# Recognizing a strand-and-loop surface on glucose-6-phosphate isomerase

A protein surface that mixes charged, polar and nonpolar groups sets a difficult problem: a binder must cover the greasy parts without stripping the others of water and leaving them unpaired. Here that surface is a stretch of strands and loops on glucose-6-phosphate isomerase from the TACK group of archaea, and the binder is an antibody Fv. All structures and changes in binding come from computation, not experiment.

Target sequence: MWSIIESEKIPFSSYPKGVSSIKRILEQKTVGSRRFTGFGLLEIPPGGIFPQHTHPDREEIYYVLSGSGTIMIEDKEMEAKEGLTIYVPGEFPHGMRNQTDKPLIVLFVHALV

Starting Fv: VH: QVQLQESGAEVMKPGASVKISCKATGYTFTDYMMEWVKQRPGHGLEWIGEIIPKSGKAYYNEKFKGKATFTADTSSNTAYMQLSSLTSEDSAVYYCARGQTGLRYWGQGTTLTVSS VL: DIELTQSPATLSVTPGDSVSLSCRASQSVYNYLHWYQQKSHESPRLLIKYATTLMSGIPSRFSGSGSGTDFTLSINSVETEDFGMYFCQQSFRLPMTFGGGTKLEIK

Co-folded model of the target and the binder:
């Protein structure tokens, strides 16, 4: 069964333990996906963080849609800028910070391993 | 072993500029941000800002915008901080440090004295 | 900016005493609170990250507790090498800020 989802009609909600919000556009349960567990948008306001976390049962892709900041994977810290694609197996701690005066908007995808 | 080696102490006159260096060894310089911290007696520690060595992109605490300028030279694994229009308020020990989630590695500190 | 208030400003103790140093944040920083030791004429040394995680090579007599706005660094049975300054630092929101410090000195 296929689905068409109008992402602009889905609101952002606060993400726990950080200064960020998340829009869950697609969830495995709602569309009946076999492997994809989520697809959505992460918004990190100026000075905000998306806390480091793990998802050992998943692998994740992040794509920076707009803005910039810093990504942390394990102990490494590098620039997150528009167009950056990040693949991370879920057992590795990962998170982001926004040191800029503009929102950092990131697309995420995660799937079962 | 990770080491951050700063340039030596500086004595400067008001209105001058100074450039402090921080040479990194023992790790991949371009994989980590470099932080800069100011310490004055009685004023504690203040975060000045940080630089991403790979891109040269820098972020500043608003308090230090226009005062501090960061650069990095990836060919020599050296980060730099320039302080401009020096005043007596700039007399302090300046540290480079590595890390965002706890500053694990610190330079030895550079003492700057600004006096007439 | 998030203000960190450390107390007491000075703590005078005898080696062997157990002590607690307080750090209070002006707003919640969750667990993004770190503790440093700084001895005279030295750089700060990271003791504890994320409120409770003891750094490798730091003696087990050091421990951290708390979350949100109230944090404590504990030293069980102070040793002579522990005397010096202690700072807390938050990395929850920019600019990163430090507490004013607690001086641990010999009685």
């Amino acid at each position: 069964m296929w689905s068409i989802i109008e992402s602009e009609k889905i609101p952002f909600s606060s993400y726990p333990k950080g200064v960020s919000s998340i829009k869950r556009i697609l969830e495995q349960k709602t569309v009946g996906s076999r492997r994809f567990t989520g697809f959505g948008l992460l918004e990190i306001p100026p000075g905000g963080i998306f806390p480091q976390h793990t998802h050992p049962d998943r692998e994740e892709i992040y794509y920076v849609l707009s803005g910039s900041g810093t990504i942390m994977i394990e102990d490494k810290e590098m620039e997150a800028k528009e167009g950056l694609t990040i693949y991370v197996p879920g057992e590795f701690p990962h998170g982001m910070r926004n040191q800029t005066d503009k929102p950092l908007i990131v697309l995420f995808v995660h799937a079962l391993v | 072993q990770v080491q951050l080696q700063e340039s030596g102490a500086e004595v400067m006159k008001p209105g001058a500029s100074v450039k402090i260096s921080c040479k990194a060894t023992g790790y991949t310089f371009t994989d980590y941000m470099m932080e800069w911290v100011k310490q004055r007696p009685g004023h504690g520690l203040e975060w000045i800002g940080e630089i991403i060595p790979k891109s040269g992109k820098a972020y500043y605490n608003e308090k230090f915008k226009g005062k501090a300028t960061f650069t990095a030279d990836t060919s020599s694994n050296t980060a730099y901080m320039q302080l401009s229009s020096l005043t007596s308020e700039d007399s302090a020990v300046y540290y480079c440090a590595r890390g965002q989630t706890g500053l694990r590695y610190w330079g030895q500190g550079t003492t700057l004295t600004v006096s007439s | 900016d998030i203000e960190l208030t450390q107390s007491p400003a000075t703590l005078s103790v005898t080696p062997g005493d157990s002590v607690s140093l307080s750090c209070r944040a002006s707003q919640s920083v969750y667990n993004y609170l770190h503790w440093y030791q700084q001895k005279s004429h030295e750089s700060p040394r990271l003791l504890i990250k994320y409120a409770t995680t003891l750094m490798s090579g730091i003696p087990s007599r050091f421990s951290g507790s708390g979350s949100g706005t109230d944090f404590t660094l504990s030293i069980n049975s102070v040793e002579t090498e522990d005397f010096g300054m202690y700072f807390c630092q938050q990395s929850f929101r920019l600019p990163m800020t430090f507490g004013g410090g607690t001086k641990l000195e010999i009685k």

HC and LC mark the antibody's heavy and light chains, each numbered sequentially. Every mutant is made from and compared with the template, the best design so far.

## LC Y30->K

LC Y30->K is predicted to be strongly deleterious. The CDR-L1 tyrosine rests against target K17, whereas the mutant cannot be placed reliably on the target. Repulsion between the two lysines is a plausible cause.

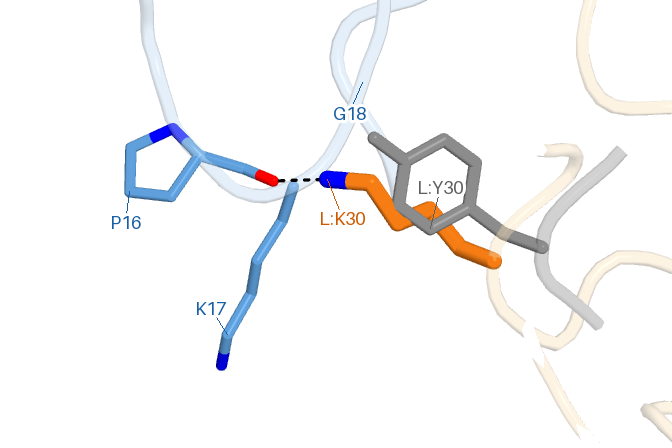
LC Y30->K beside target P16, K17 and G18, with the old side chain gray, the new one orange and the target blue. Throughout, dashed lines are the polar contacts of just the one model drawn; the text follows the consensus of the predictions, so the two can differ.

## HC Y59->T

With HC Y59->T, predicted binding is greatly reduced. This CDR-H2 tyrosine covers target Q99 and T100, and without it no dependable binding mode emerges. Threonine keeps a hydroxyl but is probably too short to reach that loop.

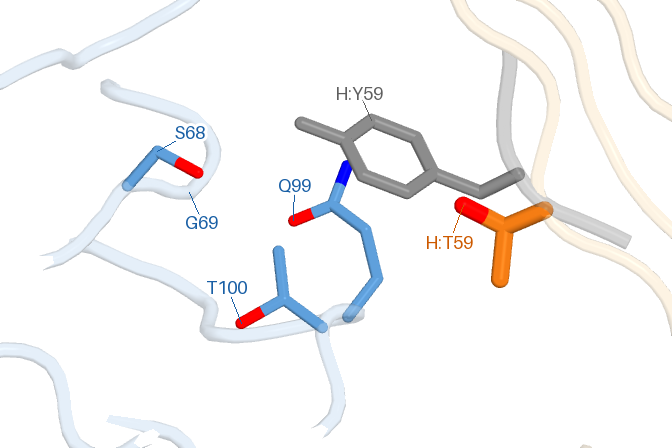
HC Y59->T with target S68, G69, Q99 and T100.

## LC S91->Q

LC S91->Q comes out far behind in the prediction. The CDR-L3 serine only grazes target R97, yet glutamine leaves the whole complex uncertain. The position may have little room for a longer side chain.

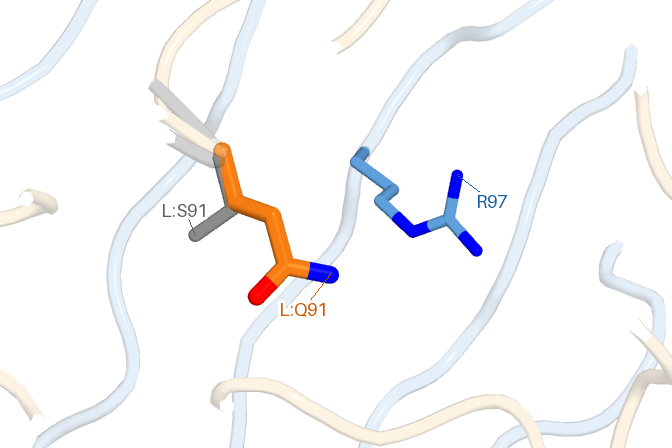
LC S91->Q next to target R97.

## HC Y32->F

HC Y32->F is predicted to be neutral and is not kept. Either ring in CDR-H1 lies against target D75 and K76, suggesting that the hydroxyl is dispensable. Nearby, target E77 gains contact with HC M33 but loses its hydrogen bond to the HC Q100 backbone.

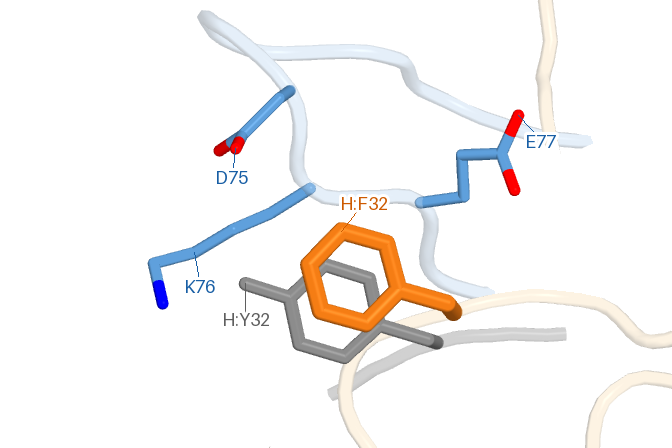
HC Y32->F alongside target D75, K76 and E77.

## LC L94->N

The LC L94->N mutant is a poorer predicted binder. Leucine in CDR-L3 fits against target G47 and Q99, while asparagine merely skims these and R97. The HC Q100 backbone bond to target E77 also goes. New packing by HC M33 and LC R93 apparently cannot make up for the looser fit.

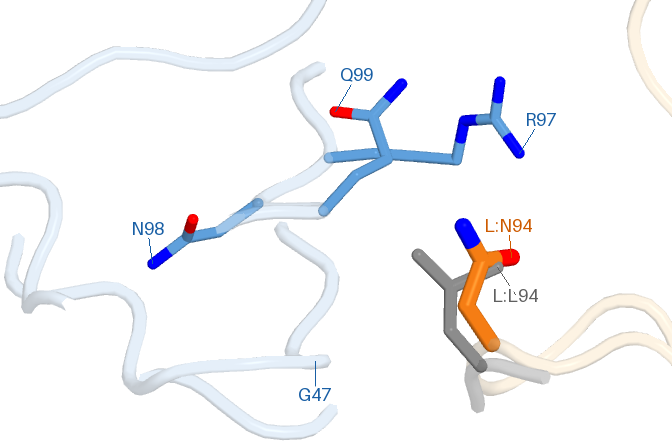
LC L94->N among target G47, R97, N98 and Q99.

## HC D31->Y

HC D31->Y is predicted to bind worse. The main-chain hydrogen bond between CDR-H1 and target E77 survives, but the salt bridge to target K76 gives way to simple packing. This lysine seems better served by an opposite charge than by a ring.

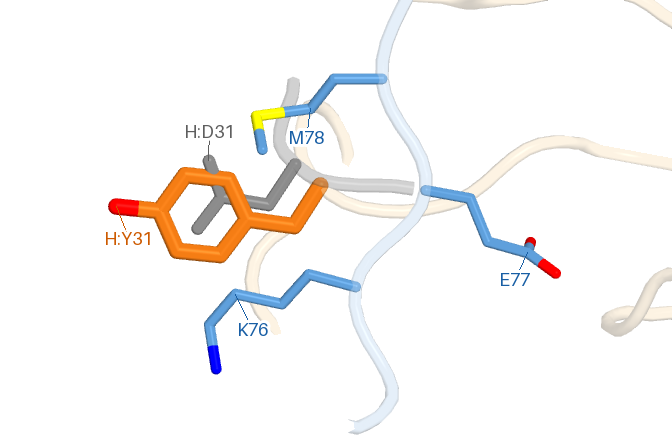
HC D31->Y with target K76, E77 and M78.

## LC F92->K

Predicted binding is sharply reduced by LC F92->K. The CDR-L3 phenylalanine covers target G18, V19 and I49, and the mutant has no trustworthy docked arrangement. Burying a charge against this nonpolar patch would likely be costly.

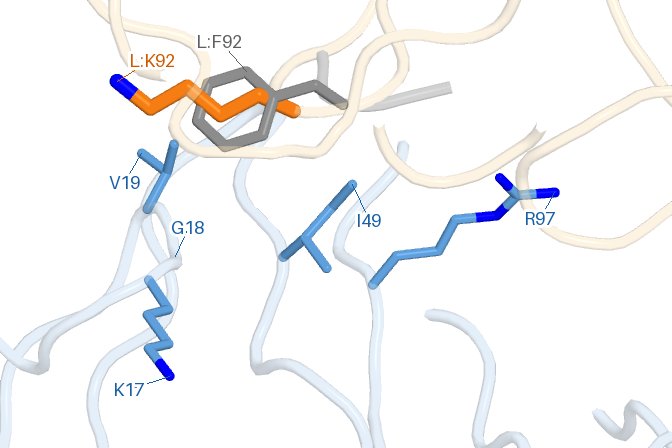
LC F92->K near target G18, V19, I49 and R97.

## LC Y30->D

LC Y30->D leaves predicted binding essentially unchanged, and the template stands. Aspartate only brushes target K17 and G18, while HC M33 gains contact with target E77. Attraction to K17 may offset the lost ring packing. Set beside the lysine mutant, this suggests that charge matters more here than aromaticity.

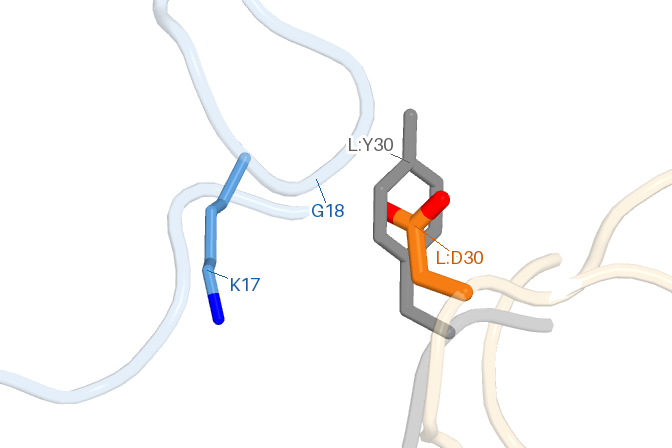
LC Y30->D beside target K17 and G18.

## HC R98->I

HC R98->I gives a much poorer predicted binder. The arginine, at the base of CDR-H3, makes only marginal contact with target D75, and the mutant has no well-defined placement. So slight a contact does not explain the loss, though the arginine may supply favorable charge or support the loop.

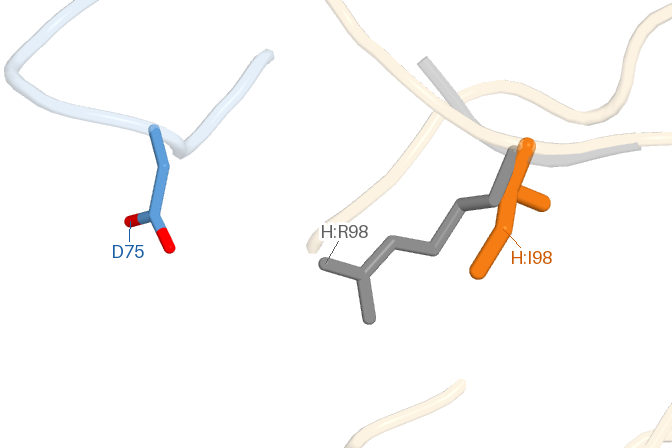
HC R98->I next to target D75.

## HC Q100->N

HC Q100->N comes out level in the prediction and is set aside. Both amides in CDR-H3 lie against target M72 and E77, with a backbone bond to E77. The mutant adds hydrogen bonds to target R97 and the backbone of target E74, which perhaps only repay the cost of displacing water.

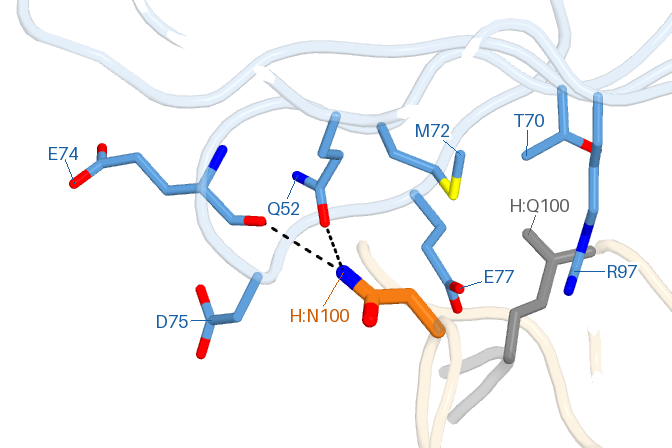
HC Q100->N among target M72, E74, E77 and R97.

## HC K57->T

For HC K57->T, predicted binding is about the same, so lysine stays. This CDR-H2 position exchanges a hydrogen bond to target S68 for one to target E79, apparently an even trade.

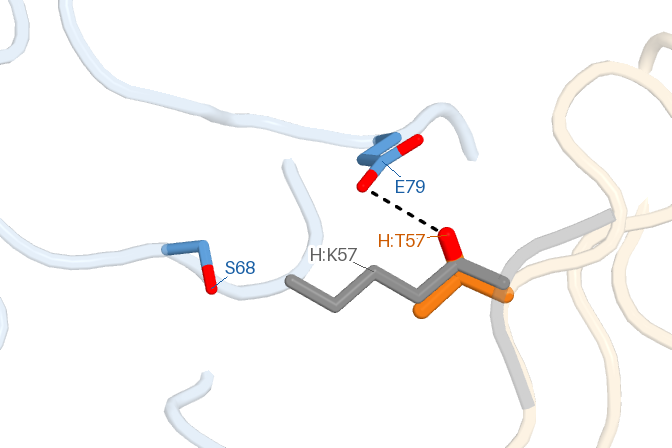
HC K57->T with target S68 and E79.

## LC F92->P

LC F92->P is predicted to bind far worse. In place of the ring's packing against target G18, V19 and I49, there is no reliable model of the complex. Although nonpolar, proline has little reach and restricts the backbone, which could distort CDR-L3.

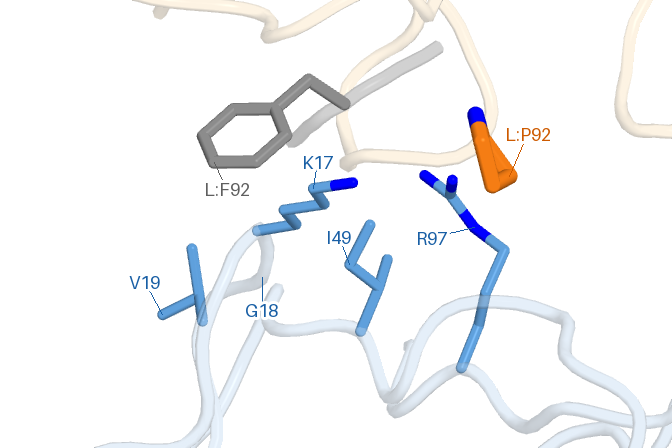
LC F92->P laid onto the template's pose, near target G18, V19, I49 and R97.

## HC I52->F

HC I52->F is predicted to be beneficial, and the mutant becomes the template. Isoleucine in CDR-H2 meets target E79; phenylalanine also reaches target T70 and M78, while HC M33 gives up its contact with T70. The broad ring probably covers these strands more completely.

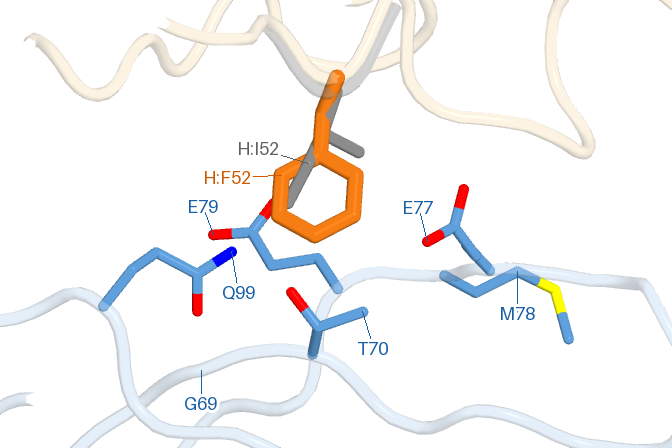
HC I52->F with target T70, E77, M78 and E79.

## LC R93->M

LC R93->M is neutral in the prediction and is not carried forward. Both side chains in CDR-L3 lean on target V19, so that contact appears not to need a charge. Elsewhere, HC E35 gains a salt bridge to target R97, and LC Y32 loses contact with target I49.

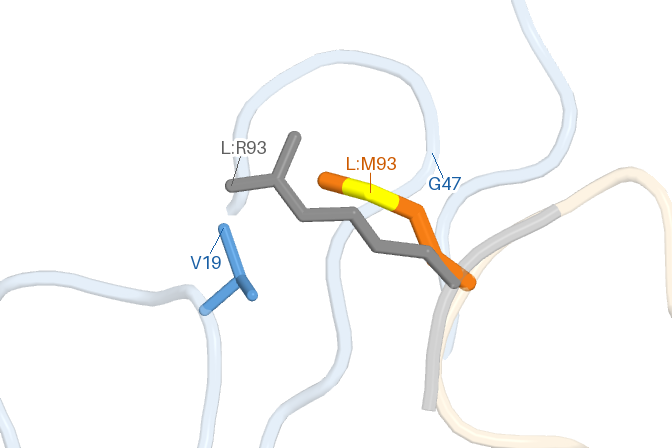
LC R93->M near target V19 and G47.

## LC F92->L

With LC F92->L, predicted binding is improved, and the mutation joins HC I52->F in the template. Leucine keeps target G18 and V19 but releases I49, and LC Y30 now reaches G18. Unlike lysine or proline, it offers nonpolar packing without charge or backbone restriction, and its smaller bulk may let neighbors settle closer.

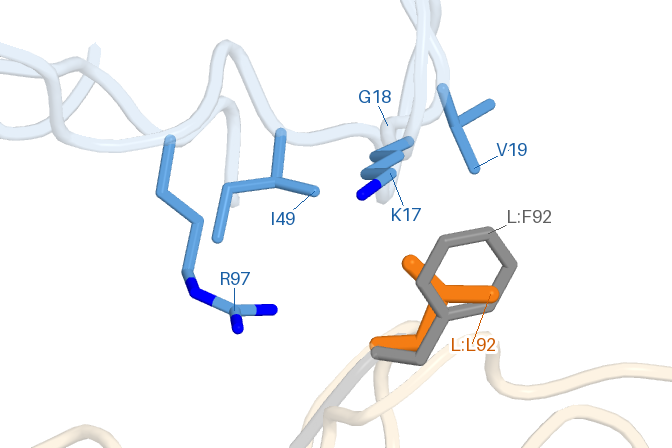
LC F92->L beside target G18, V19, I49 and R97.

## HC F52->H

HC F52->H is predicted to bind about as well as the template, which retains phenylalanine. Histidine still meets target M78 and E79, though not T70. The bond from HC S55 to target E79 disappears, but so does a close approach of like charges, HC E35 and target E77. These effects may cancel.

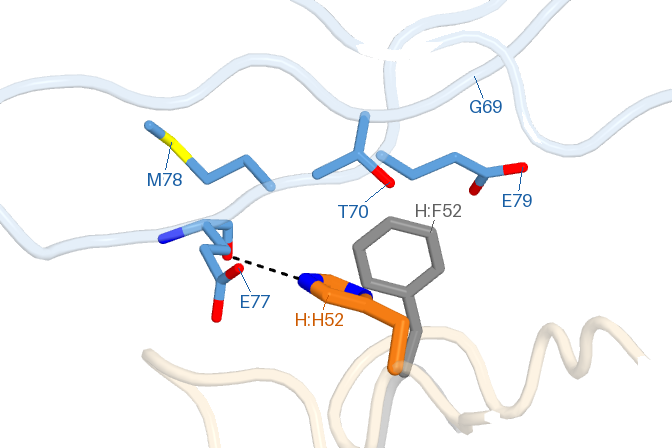
HC F52->H alongside target T70, E77, M78 and E79.

## LC M55->E

Predicted binding is unchanged by LC M55->E, and methionine remains. Neither residue at this CDR-L2 position makes lasting contact with the target, which presumably explains the tolerance.

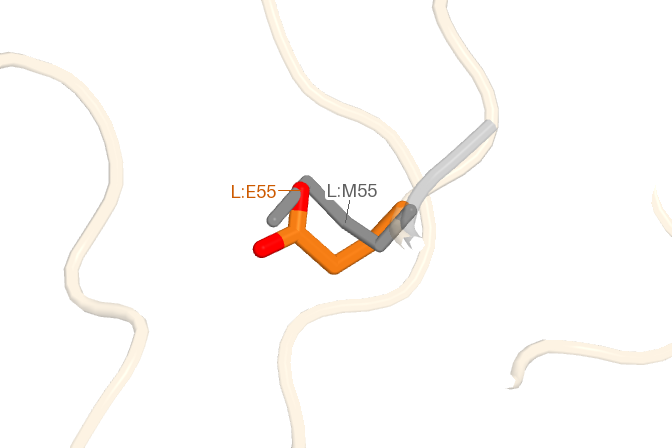
LC M55->E, with no target residue close enough to draw.

## HC M33->L

HC M33->L comes out ahead in the prediction and is kept. Both residues in CDR-H1 rest against target E77 and bond to it through their backbone. The difference lies nearby, where the HC Q100 backbone gains a hydrogen bond to E77. The less flexible leucine may help hold that glutamate in place.

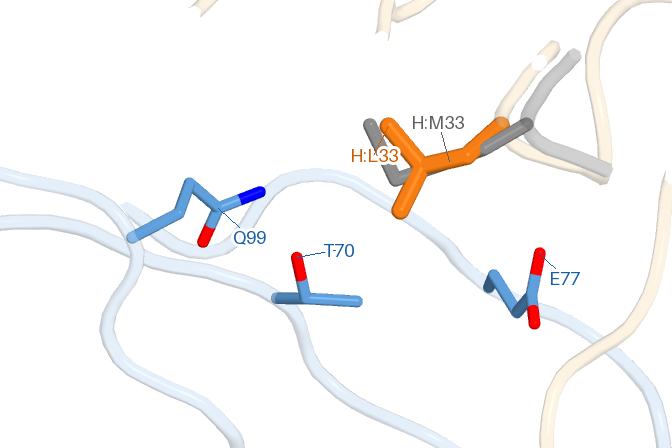
HC M33->L with target T70, E77 and Q99.

## HC M33->L / HC I52->F / LC F92->L

The best design overall carries HC M33->L / HC I52->F / LC F92->L. It is a far better predicted binder than the starting Fv, and its interface is modelled with confidence.

Final Fv: VH: QVQLQESGAEVMKPGASVKISCKATGYTFTDYLMEWVKQRPGHGLEWIGEIFPKSGKAYYNEKFKGKATFTADTSSNTAYMQLSSLTSEDSAVYYCARGQTGLRYWGQGTTLTVSS VL: DIELTQSPATLSVTPGDSVSLSCRASQSVYNYLHWYQQKSHESPRLLIKYATTLMSGIPSRFSGSGSGTDFTLSINSVETEDFGMYFCQQSLRLPMTFGGGTKLEIK

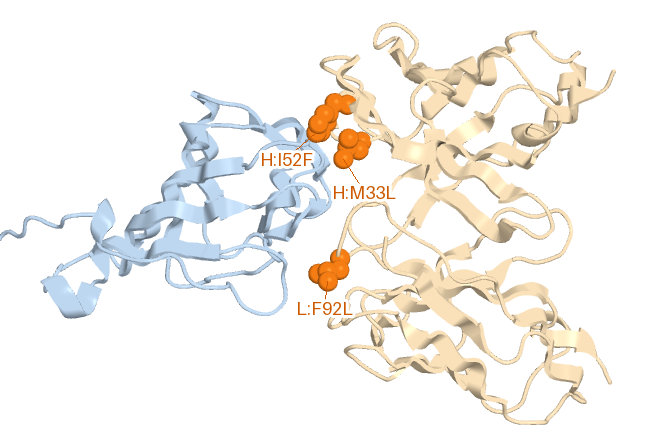
The final complex, with the target pale blue, the binder pale orange and the mutated side chains as orange spheres.

## What this target wants from a binder

The predictions favor well-fitted nonpolar packing within a framework of polar contacts. Along the target's strands, that means a ring at HC 52 over M78 and E79, with phenylalanine and histidine comparable, and leucine at HC 33 against E77. At the target's loops, it means leucine at LC 92 on G18 and V19, leucine at LC 94 near G47 and Q99, and tyrosine at HC 59 over Q99 and T100.

They also favor keeping HC D31 and HC R98, which form salt bridges with target K76 and D75 respectively in the final model, and the small serine at LC 91. Either tyrosine or phenylalanine serves at HC 32, and either amide at HC 100, while HC 57, LC 55 and LC 93 tolerate the replacements tried.

The predictions argue against lysine facing target K17, lysine or proline at LC 92, and short polar residues at HC 59 or LC 94. Extra hydrogen bonds alone are no assurance of better predicted binding.